Client: The target is a Nif11 domain-containing protein from Spirochaetota, possibly a single domain of it: MNNAKDFITKIQTDSSFRISLYEYDKKNDLFDFLKESGYSFTEIELENTLNQMLTRCQYQEIGEQLETIKIWWNMLLM

The starting nanobody, numbered sequentially along its chain, is: QVQLAESGGGLVQPGGSLRLSCSASGGNFILMTVGWYRQAPGKQRELVASIGKGLDSTTNYADSVKGRFTISRDNVEKRVYLEMNNLKPEDTAVYYCNAELRGVDYWGQGTQVTVSS

A model of the two together, with the target as the first chain:
Amino acid sequence: MNNAKDFITKIQTDSSFRISLYEYDKKNDLFDFLKESGYSFTEIELENTLNQMLTRCQYQEIGEQLETIKIWWNMLLM
Amino acid sequence: QVQLAESGGGLVQPGGSLRLSCSASGGNFILMTVGWYRQAPGKQRELVASIGKGLDSTTNYADSVKGRFTISRDNVEKRVYLEMNNLKPEDTAVYYCNAELRGVDYWGQGTQVTVSS
């Protein structure tokens, strides 16, 4: 099973995967898709992983990417 | 109920520069395709520049502004900018901020840009 870091890394590296996520506006629907796609993590695990990656990030453009992912996730509906 | 508010318009001499700003509220800004349109008196509203949603920074410009105008977005502050350089009298228009979210277009009230000697 892929964890939260695997998910974030996939968003960063695979544009087709990233674009497929734009169709979702509810967290529950997105979690169902992610489970079907082999991911297993909680919202808390995702948030913690994003924050850890932001803390350790050495490049401004990667930090901006990670902030954008965090903002996107927090704006999704339940 | 996406709301858009423009600022930064004004009077400028030919060859000058202006920066338009648009703040967005309501809705998920990351999922918005955002941009700028303009309308001069007696003319139809035309696309000036747009910038794609998500992590994609794909930009699109009208031929008449390529190389002079730059669109950008700030996802943290939920703002869209239009940097306008080497302004010409034909750039005189009301400039409108636009956001498209899930097939619905939202518009600001517009800001006047006047390029005159």
């Amino acid at each position: 099973m892929n964890n939260a870091k695997d998910f974030i890394t996939k968003i960063q590296t695979d544009s087709s995967f990233r674009i497929s996520l734009y169709e979702y506006d509810k967290k529950n629907d997105l979690f169902d898709f992610l489970k079907e796609s082999g991911y297993s993590f909680t919202e808390i695990e995702l948030e913690n992983t994003l924050n850890q990656m932001l803390t350790r990030c050495q490049y401004q453009e990667i930090g901006e990417q990670l902030e954008t992912i965090k903002i996107w996730w927090n704006m999704l509906l339940m | 109920q996406v709301q858009l508010a423009e600022s930064g318009g004004g009077l400028v001499q030919p060859g000058g520069s202006l920066r338009l700003s648009c703040s967005a509220s309501g809705g998920n800004f990351i999922l918005m395709t955002v941009g700028w349109y303009r309308q001069a008196p007696g003319k139809q509203r035309e696309l000036v520049a747009s910038i794609g949603k998500g992590l994609d920074s794909t930009t699109n410009y009208a031929d008449s502004v390529k190389g002079r105008f730059t669109i950008s977005r700030d996802n943290v502050e939920k703002r869209v900018y239009l940097e306008m350089n080497n302004l010409k009298p034909e750039d005189t228009a009301v400039y409108y901020c636009n956001a498209e979210l899930r097939g619905v277009d939202y518009w600001g009230q517009g800001t006047q840009v006047t390029v005159s000697s």

Consultant: Every structure and effect discussed here is a prediction, and none rests on binding measurements.

Client: The first design is L31I+L55I. The binder's L31, in CDR1, lies against target Y22 and W72. Its L55, in CDR2, touches target R18, Q65, T68 and I69 and makes a backbone hydrogen bond to Y22. What happens?

Consultant: Computed binding goes up, making this the current lead. I31 keeps only Y22, while I55 gives up the hydrogen bond but adds target I11 and Q12. Binder I30 gains target M75, and binder N28 and R102 lose hydrogen bonds to the backbones of target W72 and Y24, respectively. Isoleucine's shape may fit better, but neither mutation can be credited alone.

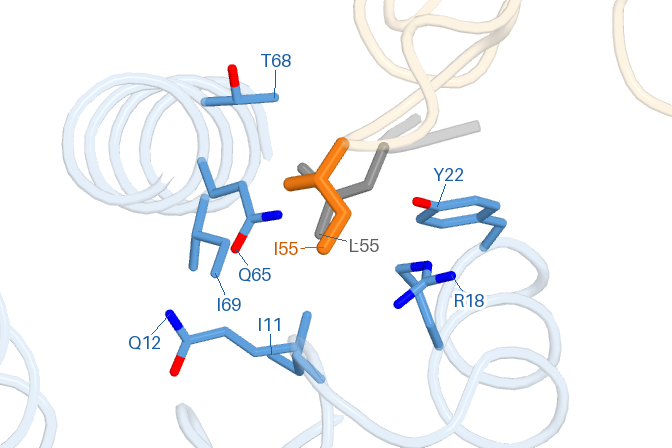
L55I is shown among target I11, Q12, R18, Y22, Q65, T68 and I69, with the old side chain gray, the new one orange and the target's residues blue. Dashes in these pictures mark polar contacts in a single prediction; the text goes by what most predictions agree on, which may be fewer bonds.

Client: What about R102S in CDR3? In the current lead, this arginine forms a salt bridge with target D25 and hydrogen-bonds to the backbone of Y22.

Consultant: That is predicted to diminish binding, so R102 stays. Serine makes no lasting contact with the target, and binder K78 loses target M75. A short, neutral side chain probably cannot replace arginine's reach and positive charge.

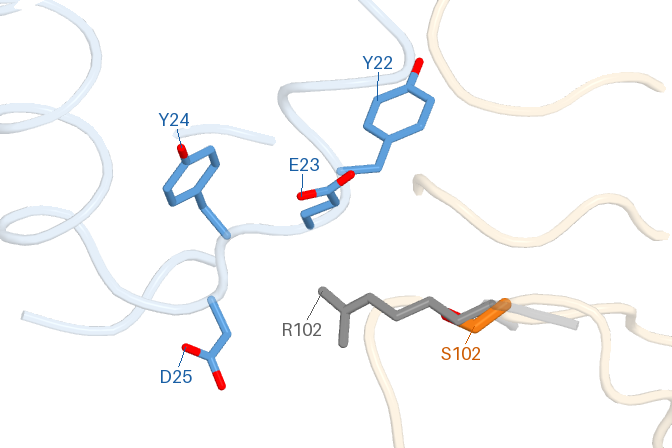
R102S is shown with target Y22, E23, Y24 and D25.

Client: And R102Y, replacing the same link to target D25 and Y22 with an aromatic ring?

Consultant: It is a poorer predicted binder than the current lead. Tyrosine only grazes Y22, and binder I30 loses target M75. Since neither a small nor a large neutral residue substitutes, charge likely matters beside the target's acidic loop.

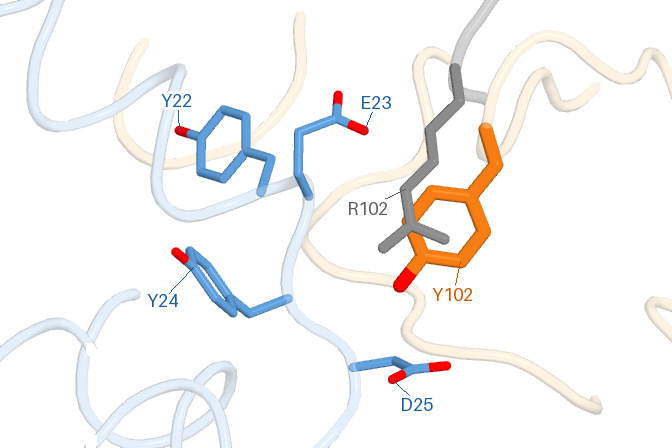
R102Y is shown beside target Y22, E23, Y24 and D25.

Client: How does I30F+I55M fare? Binder I30, in CDR1, contacts target T68, I71, W72 and M75, while I55 contacts I11, Q12, R18, Q65, T68 and I69.

Consultant: Computed binding goes down sharply, and the pair is dropped. F30 loses I71. M55 trades Q12 and Q65 for W72 and a backbone hydrogen bond to Y22. Binder V76 gains target I71, but binder N28 leaves target M75 and binder K53 leaves Y22. Bulkier or longer side chains may unsettle the fit, though either mutation could be responsible.

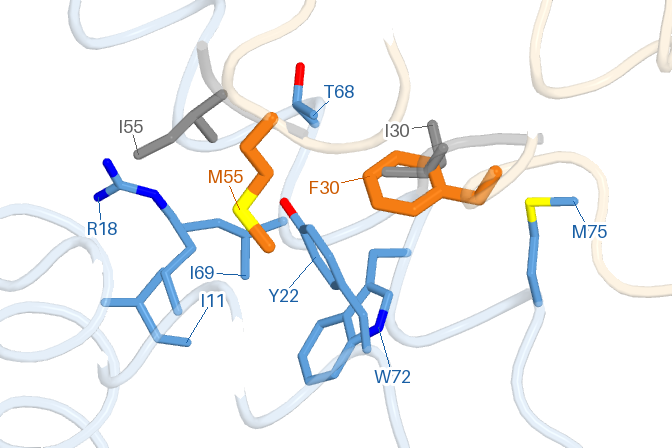
I30F+I55M is shown with target I11, R18, Y22, T68, I69, W72 and M75.

Client: What does I30V do, with the isoleucine again starting against target T68, I71, W72 and M75?

Consultant: It is predicted to be beneficial and joins the current lead. Valine lets go of T68 but keeps the hydrophobic partners, and the binder's framework residues N75 and V76 now reach target I71. Removing one carbon may let the framework settle closer to that helix.

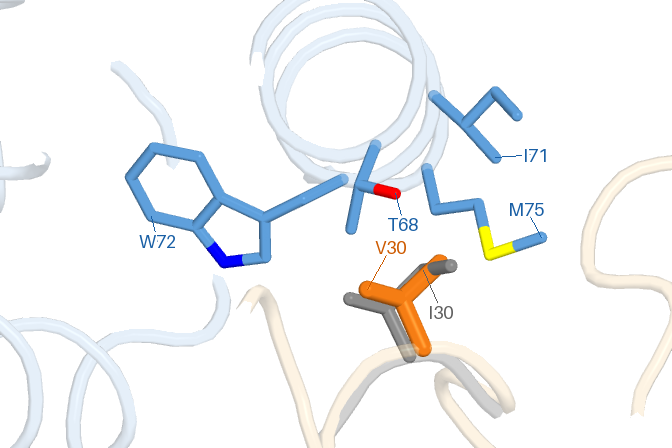
I30V is shown against target T68, I71, W72 and M75.

Client: Binder K53, in CDR2, rests against target Y22. What comes of K53Y?

Consultant: This is a much poorer predicted binder, so lysine stays. Tyrosine still touches Y22, and binder I55 loses target Q12. That small shift hardly explains the drop, though lysine's flexibility or charge may matter.

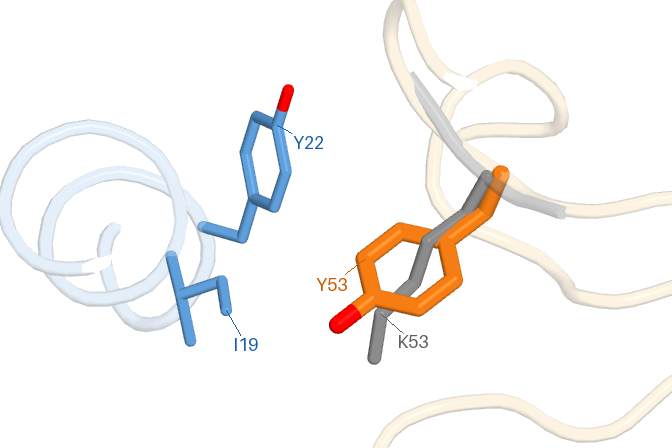
K53Y is shown near target I19 and Y22.

Client: And N28S in CDR1, where the asparagine sits against target M75?

Consultant: It is predicted to be strongly deleterious and is not kept. Serine scarcely reaches M75. Binder D56 gains a salt bridge to target R18, but binder V30, I55 and K78 lose target I71, Q12 and M75, respectively. Asparagine's size and amide group may help seat the loop.

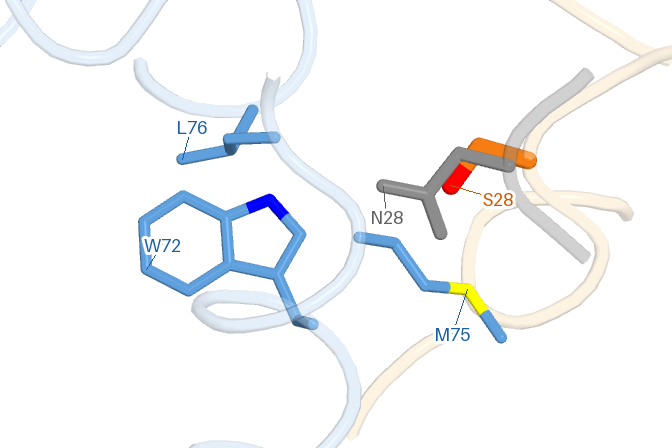
N28S is shown with target W72, M75 and L76.

Client: Next is G54F in CDR2. The glycine only brushes target Y22 and T68.

Consultant: The mutation is predicted to boost binding and is carried into the current lead. The ring meets target I11, R18, Y22, T68, I69 and W72. Binder I55 gives up I69, while binder D56 forms a salt bridge with R18. Phenylalanine appears to fill a largely hydrophobic pocket between helices that glycine leaves empty, shielding nonpolar surface from water.

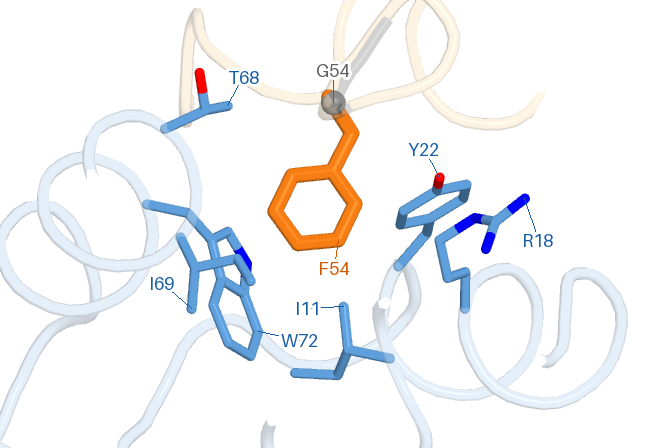
G54F is shown among target I11, R18, Y22, T68, I69 and W72.

Client: With F54 in place, binder K53 still lies on target Y22. What about K53P?

Consultant: Computed binding goes down steeply, so the current lead stands. Proline keeps the Y22 contact, but binder V30 and N75 lose target I71, and R102 loses its salt bridge to target D25. Proline restricts the backbone, which may shift how the whole binder sits.

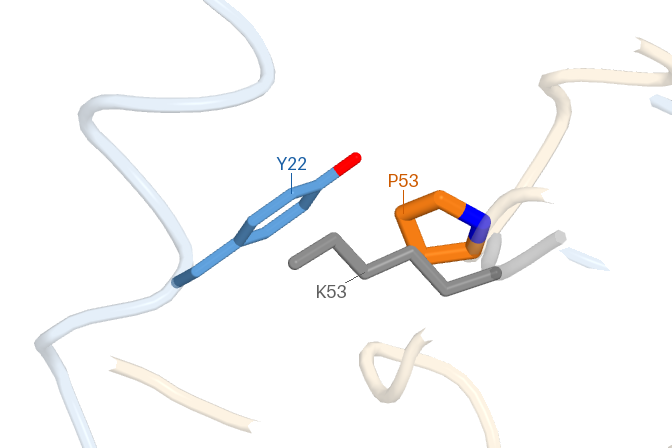
K53P is shown next to target Y22.

Client: And K53W, at that same contact with target Y22?

Consultant: It is predicted to diminish binding greatly and is set aside. Tryptophan touches target R18 and I19 as well as Y22, but binder F54 loses Y22, so extra contacts need not mean a better fit. All the replacements here are rigid and uncharged, suggesting that lysine's flexibility, charge or both suit the position.

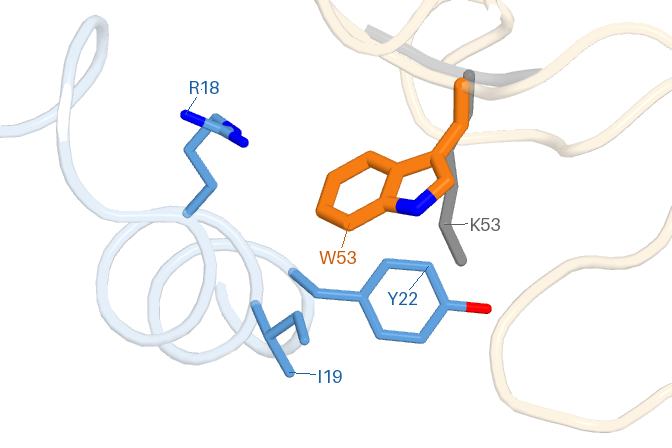
K53W is shown with target R18, I19 and Y22.

Client: Consider N28H+R102Y. In the current lead, binder N28 touches target M75 and hydrogen-bonds to the W72 backbone. R102 touches target E23, hydrogen-bonds to the Y22 backbone and pairs with D25.

Consultant: The pair is predicted to be highly deleterious, so both originals remain. H28 swaps asparagine's contacts for a hydrogen bond to target D25, and Y102 retains only the bond to Y22. Binder N75 loses target I71, and binder K78 loses M75. R102Y alone lowers computed binding in an earlier design, so it probably contributes, but histidine's share is unclear.

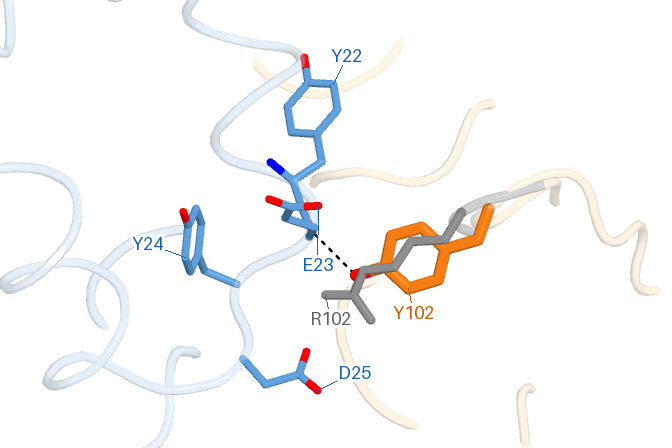
R102Y is shown with target Y22, E23, Y24 and D25.

Client: Binder F29, in CDR1, makes only glancing contact with target M75. How does F29R do?

Consultant: It is a far poorer predicted binder and is dropped. No reliable pose emerges, so there are no new contacts to interpret. Phenylalanine may support the loop's own shape, but that is conjecture.

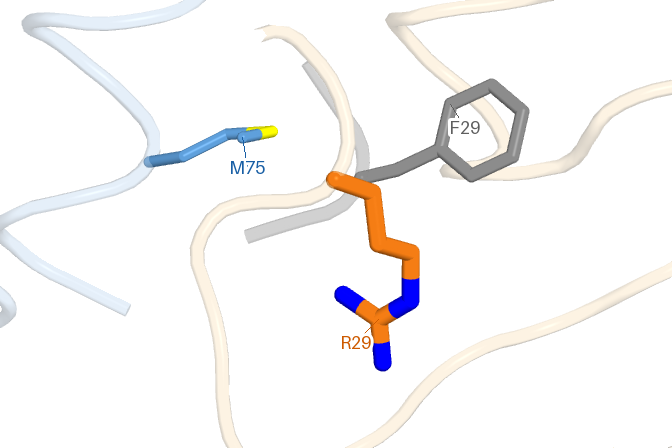
F29R is shown near target M75.

Client: What about I31S, where the binder's isoleucine leans on target Y22?

Consultant: Computed binding goes down by a wide margin, and I31 stays. Serine just skims Y22 and W72. A small polar group probably cannot cover the tyrosine ring as leucine or isoleucine can.

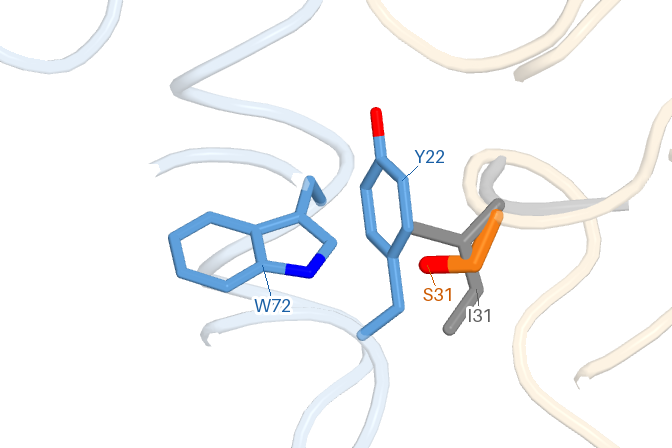
I31S is shown beside target Y22 and W72.

Client: Binder F54 sits among target I11, R18, Y22, T68, I69 and W72. What does F54W bring?

Consultant: It is predicted to diminish binding substantially, so phenylalanine remains. Tryptophan gains target L21 but loses T68 and I69, while binder F29 now rests on target M75. The larger ring system seems to sit differently, no longer spanning both sides of the pocket.

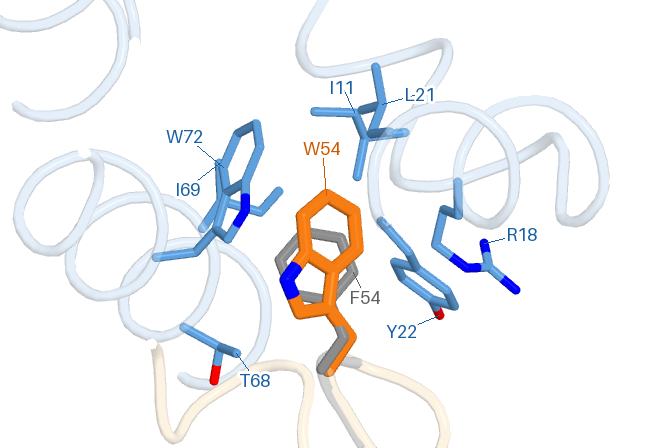
F54W is shown among target I11, R18, L21, Y22, T68, I69 and W72.

Client: And I55D? That isoleucine now contacts target I11, R18, Q65 and T68.

Consultant: This is predicted to be strongly deleterious and is not adopted. Aspartate keeps only Q65, and binder D56 loses its salt bridge with target R18. A nearby arginine does not guarantee an ion pair, and this spot apparently prefers nonpolar packing to a carboxylate that is costly to strip of water.

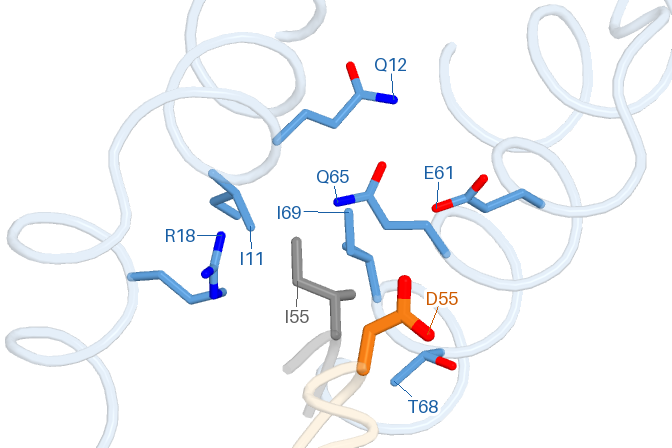
I55D is shown with target I11, Q12, R18, E61, Q65, T68 and I69.

Client: What of F54P, replacing the ring that contacts target I11, R18, Y22, T68, I69 and W72?

Consultant: Computed binding goes down heavily, leaving the current lead unchanged. The model finds no dependable pose, so contacts offer no explanation. Proline could plausibly both leave the pocket unfilled and distort CDR2.

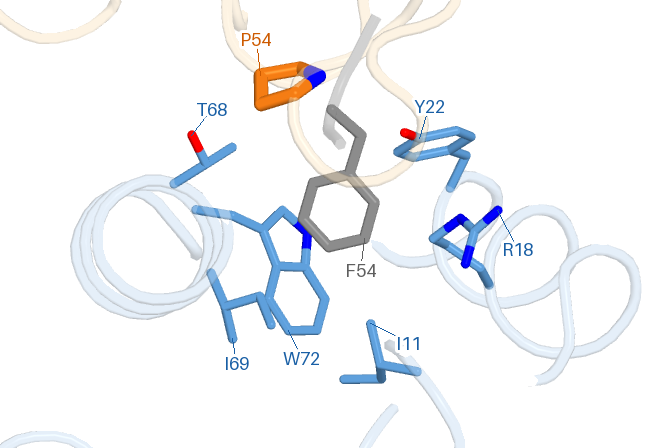
F54P is shown with target I11, R18, Y22, T68, I69 and W72.

Client: How does N28L+F29I compare? Binder N28 touches target M75 and hydrogen-bonds to the W72 backbone, while F29 grazes M75.

Consultant: It is a much poorer predicted binder, and neither mutation is kept. L28 lacks the hydrogen bond and hardly touches M75, and I29 has no persistent target contact. Binder N75 gains a hydrogen bond to target T68, but V30 loses target W72 and R102 loses its salt bridge with D25. CDR1 may be seated differently, though the mutations' effects cannot be separated.

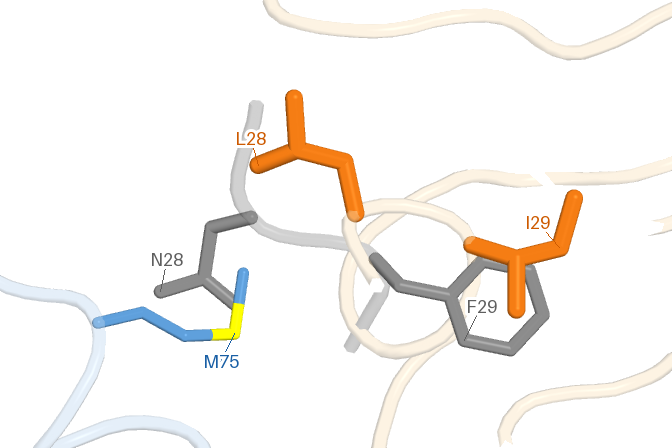
N28L+F29I is shown near target M75, with the old binder laid onto the new pose.

Client: Which design comes out best overall?

Consultant: The one carrying I30V+L31I+G54F+L55I. It is a far better predicted binder than the start, with a confidently modelled interface. Its sequence is: QVQLAESGGGLVQPGGSLRLSCSASGGNFVIMTVGWYRQAPGKQRELVASIGKFIDSTTNYADSVKGRFTISRDNVEKRVYLEMNNLKPEDTAVYYCNAELRGVDYWGQGTQVTVSS

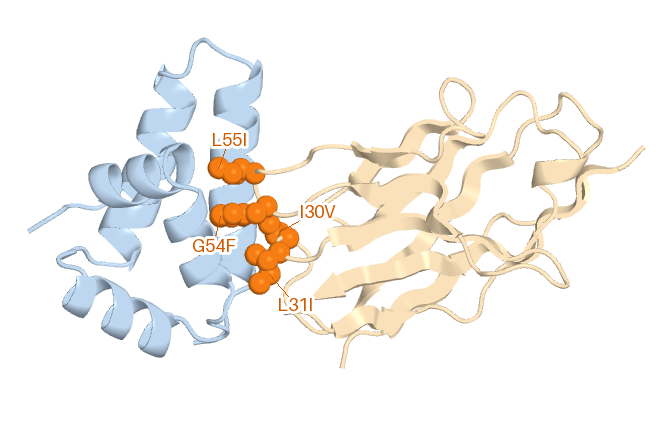
The whole final complex is shown with the target pale blue, the binder pale orange and the side chains that differ from the start as orange spheres.

Client: So what does this target want from a binder?

Consultant: The predictions favor closely fitted hydrophobic side chains. Binder position 54 suits phenylalanine, filling the pocket lined by target I11, R18, Y22, T68, I69 and W72. Position 30 suits a compact valine against target I71, W72 and M75. Isoleucines serve at 31, on target Y22, and at 55, beside the pocket, although their benefit is seen only as a pair. The binder's framework residues N75, V76 and K78 add contacts with target I71 and M75.

Around this core, the predictions favor keeping the binder's N28 amide by the target's W72 backbone, the flexible K53 on Y22 and the positive R102 at D25. Binder D56 pairs with target R18, though it is never varied itself. F29 also appears worth keeping despite its minimal contact.

They disfavor aromatic rings at binder position 53, tryptophan at 54, proline at either, serine at 28 or 31, arginine at 29, aspartate at 55 and neutral replacements at 102.